The target is the antitoxin VbhA domain-containing protein from Micrococcaceae.

Target sequence: MEATEHESTLEHALDVARANAKQARLLVDHARARLASGEVTPERVAQLEELQRVADEDLQRVIREQ

Starting nanobody, numbered sequentially along the chain: EVQLLESGGGEVQPGGSLRLSCAASGFTSRLSIDSWYRQAPGKQREWVSVIISFFITSYAESVKGRFTISRDNAKNTLYLQMSSLRAEDTAVYYCAKSLLLAQFPDGLPPDYWGQGTLVTVKP

This is the structural model for those sequences.
């Protein structure tokens, strides 16, 4: 049975936060590329840009806690 | 570690309403990916709804317009408001949490699961 170590949990949190910031950026880029075709609304792009900000802020918080 | 505990299940008449709660504990990021699933007797577990952060929601077609997912970040609690309940909504309902945005919507299973709460809609 692996015990959850405090330090290991923080290292996994950093990996997760980095992956999510990267994925949020990809979602924004993909949505912007589909805006001109009408497949994506400006409102959806704005939502994804806000998600990108949340993911970036979470990454910065996790970095500071390291 | 993340622990999830559902509550609010029970028996309800057709057309009735019920609110499920899922209390989360443990270290969590501000970017949350929270889902509800359900498993009816004799069937595979199926996805019901997801909420990403506070504002990006999606629902299975069978529940759209009847179920609402929401989250109270101060309480670290996920909710599913169920309305216009039908016999086919009878199932064990599970909350779940995924760590990665990339798991969604490609059908990869969540990382953490609750124990489940039974919802029975009387015939």
């Amino acid at each position: 049975m692996e015990a959850t170590e405090h330090e290991s949990t923080l290292e996994h949190a950093l990996d997760v936060a980095r992956a999510n910031a990267k994925q949020a950026r990809l979602l924004v880029d993909h949505a912007r590329a589909r805006l001109a075709s009408g497949e994506v609304t400006p409102e959806r792009v704005a939502q994804l840009e806000e998600l990108q900000r949340v993911a970036d802020e979470d990454l910065q918080r996790v970095i500071r806690e390291q | 570690e993340v622990q999830l505990l559902e509550s609010g299940g029970g028996e309800v008449q057709p057309g009735g309403s019920l609110r499920l709660s899922c209390a989360a504990s443990g270290f969590t990021s501000r970017l949350s990916i929270d889902s509800w699933y359900r498993q009816a007797p004799g069937k595979q577990r199926e996805w019901v709804s997801v909420i990403i952060s506070f504002f990006i929601t999606s629902y299975a077609e069978s529940v759209k317009g009847r179920f609402t997912i929401s989250r109270d970040n101060a309480k670290n609690t996920l909710y599913l408001q169920m309305s216009s309940l039908r016999a086919e909504d009878t199932a064990v309902y599970y909350c779940a949490k995924s760590l990665l945005l990339a798991q969604f919507p490609d059908g990869l299973p969540p990382d953490y699961w609750g124990q489940g709460t039974l919802v029975t809609v009387k015939p």

All structures and binding outcomes here are computed predictions, not measurements.

## Design 1: Ser29Arg and Leu31Asn

Both mutations lie in the binder's CDR1. Ser29 only grazes target Asp58 and Arg61, while Leu31 rests against target Asn20, Leu51 and Ala55. Predicted affinity is far lower than for the starting nanobody, which remains the reference. The variant has no reliable binding pose. A polar side chain at 31 probably suits Leu51 and Ala55 poorly, but the two effects cannot be separated.

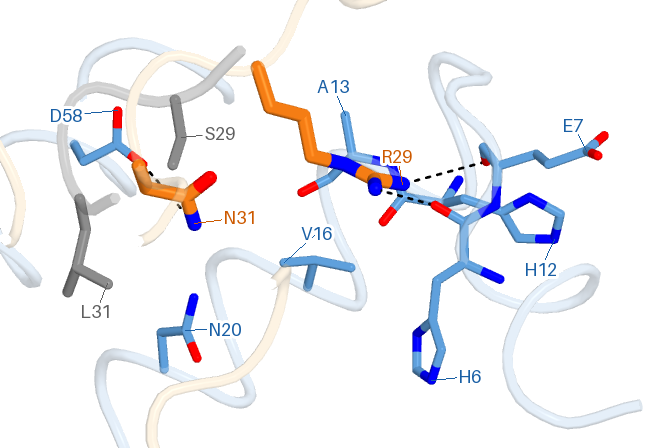
Leu31Asn and Ser29Arg, with old side chains in gray, new ones in orange and target residues, including Val16, Asn20 and Asp58, in blue. Each close-up shows one of several predicted models, with close polar atoms joined by dashes; only those that persist from model to model count as bonds in the text.

## Design 2: Phe55Asn and Ala102Leu

Phe55 in CDR2 lies against target Gln47, Glu50 and Leu51, and Ala102 in CDR3 brushes target Gln23. The double mutant scores far below the reference and cannot be placed with confidence. Loss of the nonpolar surface at 55 is a plausible cause, although the larger residue at 102 may contribute.

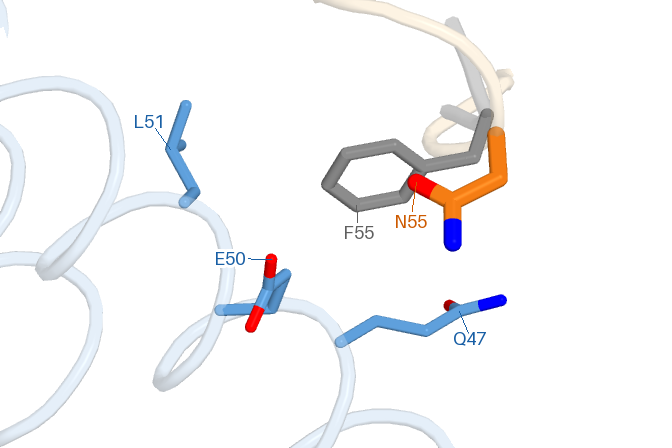
Phe55Asn with target Gln47, Glu50 and Leu51.

## Design 3: Leu100Asn

This mutation replaces a CDR3 leucine that contacts target Val16. It is strongly disfavored by the calculation, and no dependable pose emerges. Asparagine is close to leucine in size but polar, which suggests that the contact with Val16 needs a hydrophobic partner.

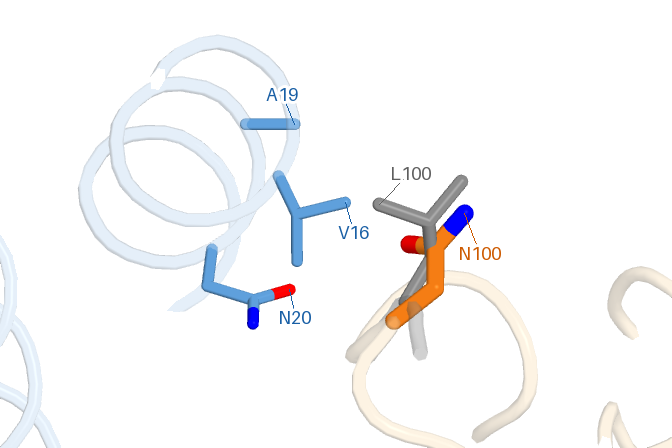
Leu100Asn with target Val16, Ala19 and Asn20.

## Design 4: Phe55Ile

Isoleucine replaces the CDR2 ring that covers target Gln47, Glu50 and Leu51. Predicted affinity is higher, and this design becomes the reference. Ile55 keeps the same partners, although binder Ile56 loosens from target Leu51 and binder Leu99 from target Val16. A compact aliphatic group may fit this helix face better than a ring, but the contacts alone do not explain the gain.

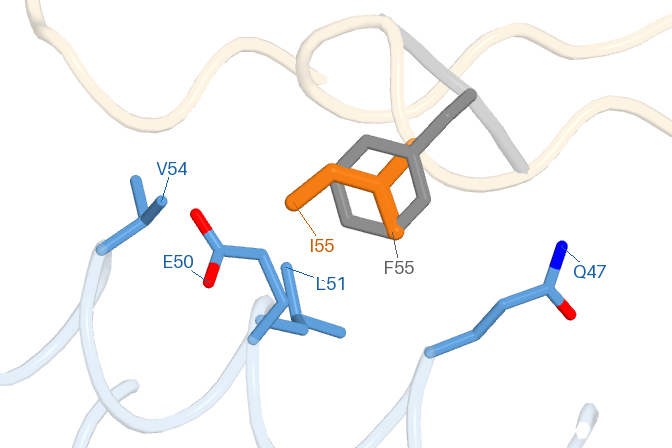
Phe55Ile with target Gln47, Glu50, Leu51 and Val54.

## Design 5: Ile56Met

In the new reference, Ile56 of CDR2 makes only glancing contact with target Arg44, Leu48 and Leu51. Methionine leaves predicted affinity about the same and is not carried forward. It settles against target Arg44, Gln47 and Leu48, but the cost of ordering a flexible side chain may offset the closer fit.

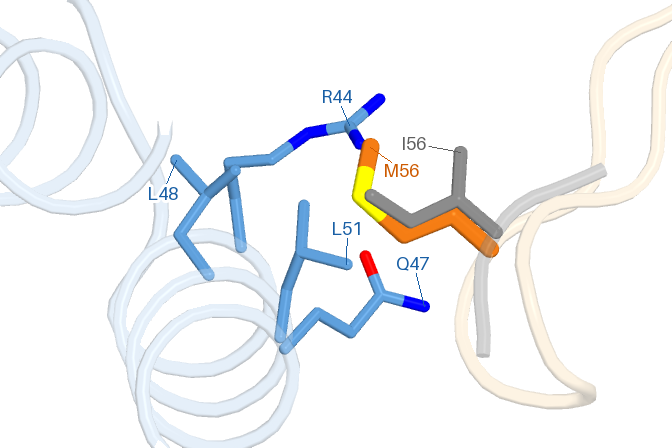
Ile56Met with target Arg44, Gln47, Leu48 and Leu51.

## Design 6: Leu108Glu

This mutation places a negative charge at a CDR3 position where leucine has no lasting contact with the target. The design scores about level with the reference, which stays in place. Glu108 does not engage the target either, probably the reason such a different side chain is tolerated.

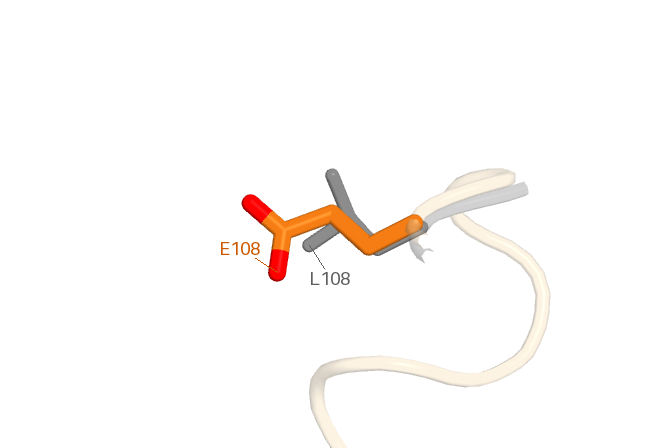
Leu108Glu, with no target residue near enough to be shown.

## Design 7: Ile55Thr

Threonine replaces the CDR2 isoleucine that sits against target Gln47, Glu50 and Leu51. The mutation is predicted to diminish binding, so Ile55 stays. Thr55 has a backbone hydrogen bond to target Gln47 but lacks the packing of isoleucine. Both residues are beta-branched, so the loss likely reflects threonine's smaller, more polar side chain.

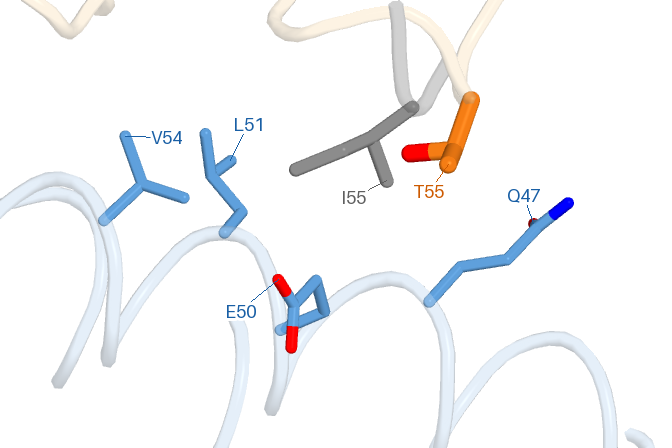
Ile55Thr with target Gln47, Glu50, Leu51 and Val54.

## Design 8: Pro105Val

Pro105 in CDR3 has no consistent partner on the target. Valine here is favored by the calculation and joins Ile55 in the reference. Val105 lies against target Gln23 and Leu27, extending the interface along that helix. The added nonpolar contact probably accounts for the gain, and removing proline's backbone constraint may help the loop reach it.

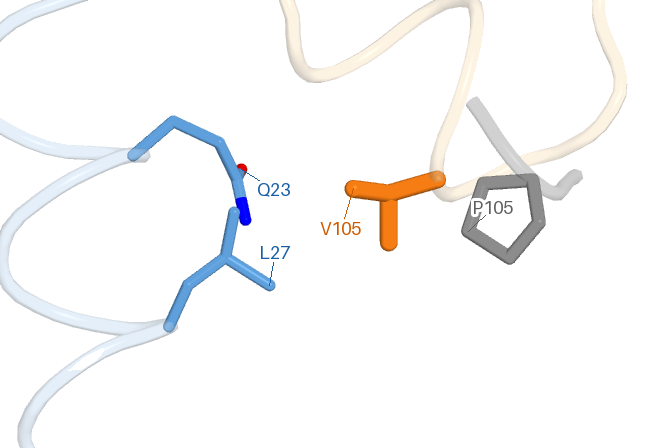
Pro105Val with target Gln23 and Leu27.

## Design 9: Leu101Tyr

Leu101 in CDR3 nestles among target Asn20, Gln23, Ala24 and Leu51 and makes a backbone hydrogen bond to Asn20. With tyrosine in its place, predicted affinity is far below that of the reference. No trustworthy pose is obtained, but the space between the target helices is plausibly too tight for a phenol ring.

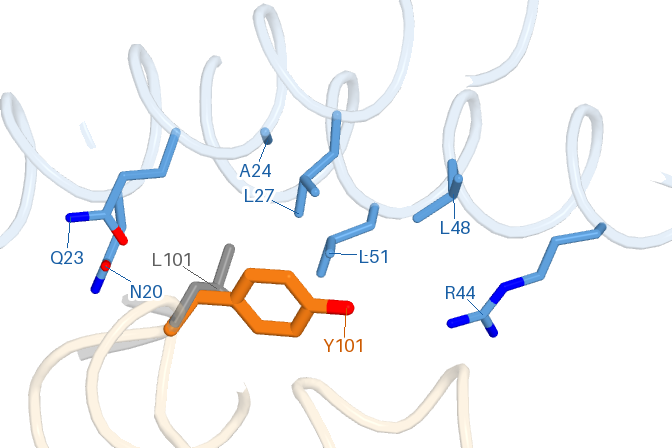
Leu101Tyr with target residues including Asn20, Gln23, Ala24 and Leu51.

## Design 10: Leu31Phe and Ile52Gly

In the reference, Leu31 of CDR1 contacts target Asn20, Leu51, Val54 and Ala55, and Ile52 of CDR2 also meets Leu51. The pair of mutations is strongly disfavored by the calculation.

Phe31 keeps the leucine's partners and adds target Asp58, whereas Gly52 hardly reaches Leu51. Binder Ile56 gains contact with target Gln47 and Leu51, but binder Ile55 loses a backbone hydrogen bond to Gln47, and binder Val105 draws away from target Gln23. A gap at 52, crowding at 31 or both may shift the loops.

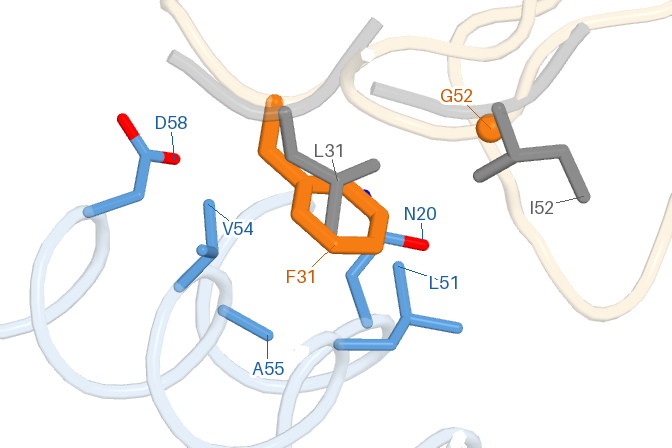
Leu31Phe and Ile52Gly with target Asn20, Leu51, Val54, Ala55 and Asp58.

## Design 11: Leu101Phe

Phenylalanine replaces the CDR3 leucine held among target Asn20, Gln23, Ala24 and Leu51. The design scores far below the reference, and its pose is uncertain. Since phenylalanine lacks tyrosine's hydroxyl, the bulk and flat shape of the ring are the likely problem in both cases.

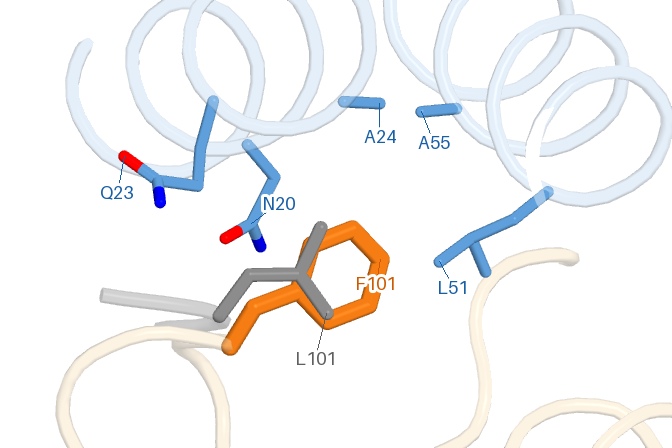
Leu101Phe with target Asn20, Gln23, Ala24, Leu51 and Ala55.

## Design 12: Val105Ile

This mutation lengthens the CDR3 side chain that touches target Gln23 and Leu27. Predicted affinity is essentially unchanged, and the reference keeps valine. Ile105 has the same partners, while binder Ser29 gains a hydrogen bond to target Asp58 and binder Leu101 loses its packing against target Leu51. Valine appears large enough to supply what this patch needs.

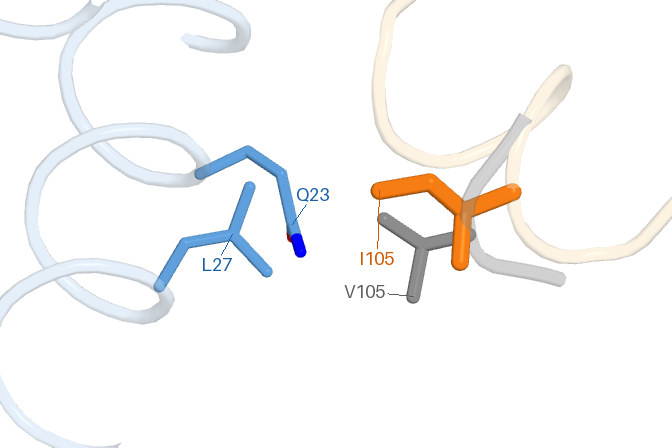
Val105Ile with target Gln23 and Leu27.

## Design 13: Leu100Gly

Glycine removes the CDR3 side chain that rests on target Val16. The mutation is predicted to diminish binding sharply relative to the reference. Gly100 only skims target Asn20, and binder Val105 no longer sits against target Gln23. Together with Leu100Asn, this points to the hydrophobic contact with Val16 as important, though glycine may also loosen the loop.

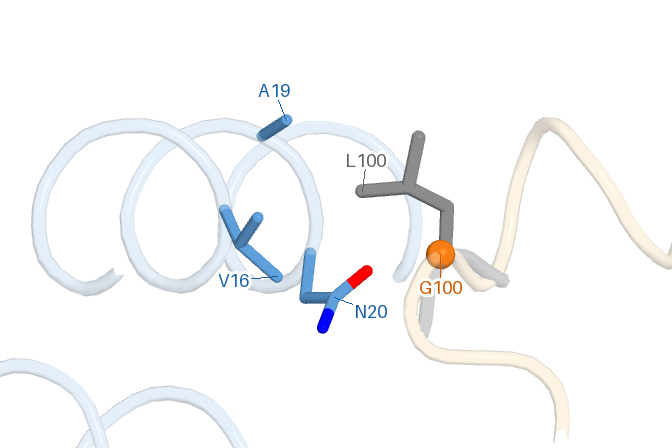
Leu100Gly with target Val16, Ala19 and Asn20.

## Design 14: Ile52Met and Leu101Asp

Ile52 in CDR2 and Leu101 in CDR3 both contact target Leu51, and Leu101 also engages target Asn20, Gln23 and Ala24. Predicted affinity is far lower than for the reference, with no well-defined pose. Burying a carboxylate in the leucine's site is probably costly, but an effect of Met52 cannot be excluded.

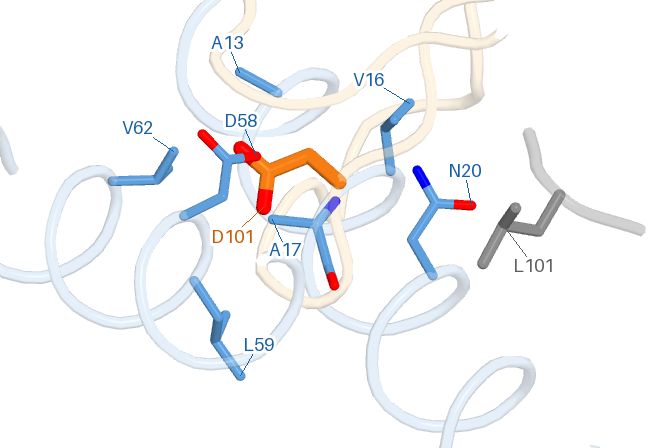
Leu101Asp, overlaid on the reference pose, with target residues including Val16, Asn20 and Asp58.

## Design 15: Ser58Glu and Phe104Trp

Neither Ser58 in the binder's CDR2 nor Phe104 in its CDR3 holds a stable contact with the target. Together, the mutations are predicted to boost binding greatly, and both enter the reference.

Glu58 forms a salt bridge with target Arg44, and Trp104 lightly touches target Leu27, Arg44 and Leu51. Binder Ser29 also gains a hydrogen bond to target Asp58, and binder Ile56 closes on target Gln47. The charge pair is an attractive explanation, but neither mutation is tested alone, so the gain belongs to the combination.

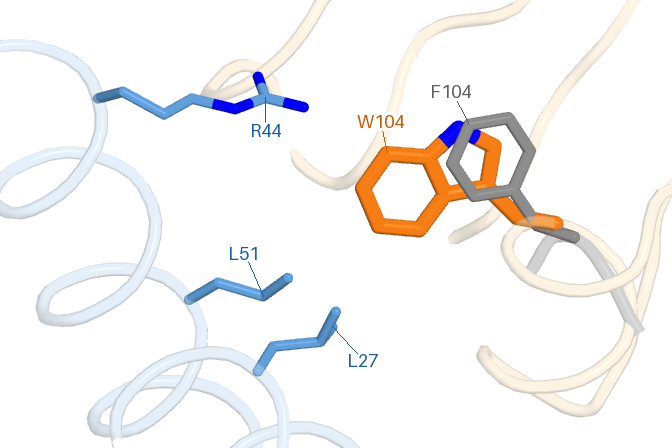
Phe104Trp with target Leu27, Arg44 and Leu51.

## Design 16: Leu101Tyr and Val105Gln

Both mutations fall in CDR3, where Leu101 contacts target Asn20, Gln23, Ala24 and Leu51, and Val105 contacts target Gln23 and Leu27. The design scores far below the reference and is set aside.

Tyr101 retains the backbone hydrogen bond to Asn20 but now leans on Leu27 and Leu51, giving up the rest of the leucine's packing. Gln105 hydrogen-bonds to Gln23 and still touches Leu27. Binder Leu99 and Ala102 gain contact with target Val16 and Gln23, respectively, while the salt bridge to target Arg44 disappears. Given design 9, poor fit of the tyrosine is the likely cause, and the effect of Gln105 remains unknown.

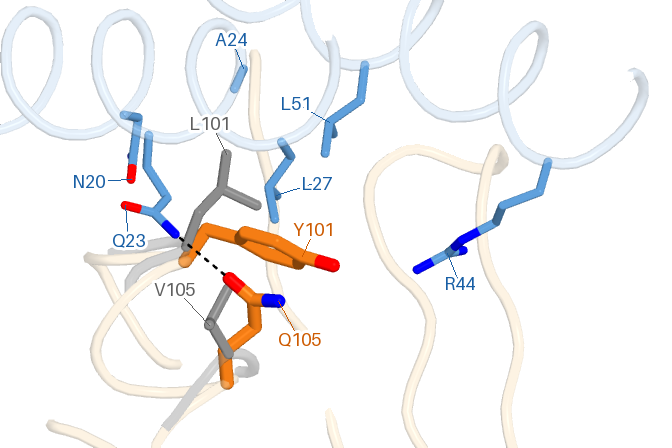
Leu101Tyr and Val105Gln with target Asn20, Gln23, Ala24, Leu27, Arg44 and Leu51.

## Final design and target preferences

Design 15 is the best overall. It carries Phe55Ile, Ser58Glu, Phe104Trp and Pro105Val, has a confidently modelled interface, and has far higher predicted affinity than the starting nanobody.

Final sequence: EVQLLESGGGEVQPGGSLRLSCAASGFTSRLSIDSWYRQAPGKQREWVSVIISFIITEYAESVKGRFTISRDNAKNTLYLQMSSLRAEDTAVYYCAKSLLLAQWVDGLPPDYWGQGTLVTVKP

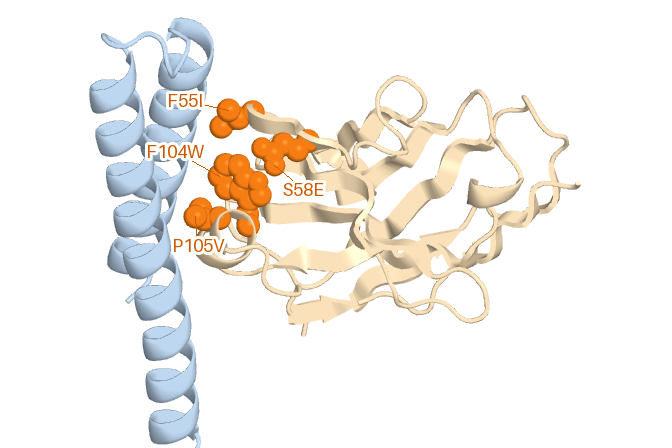
The final complex, with the target in pale blue, the binder in pale orange and side chains that differ from the start as orange spheres.

The predictions favor medium-sized aliphatic side chains against this target's helices. Binder Leu101 fits among target Asn20, Gln23, Ala24 and Leu51, and binder Leu100 covers target Val16. Isoleucine is the preferred residue of those tried at binder position 55, against target Gln47, Glu50 and Leu51, and valine or isoleucine at 105 suits target Gln23 and Leu27. Binder Leu31 and Ile52 appear worth keeping, though the evidence comes only from double mutants.

Polar contacts complete the modelled interface. Binder Leu99 and Leu101 make backbone hydrogen bonds to target Asn20, and binder Ser29 and Arg30 hydrogen-bond to target Asp58. Binder Glu58, which pairs with target Arg44, is favored in combination with Trp104. Binder positions 56 and 108 tolerate the mutations tried without benefit.

The predictions disfavor aromatic rings, and probably a negative charge, at binder position 101, asparagine or glycine at 100, and a small polar side chain at 55.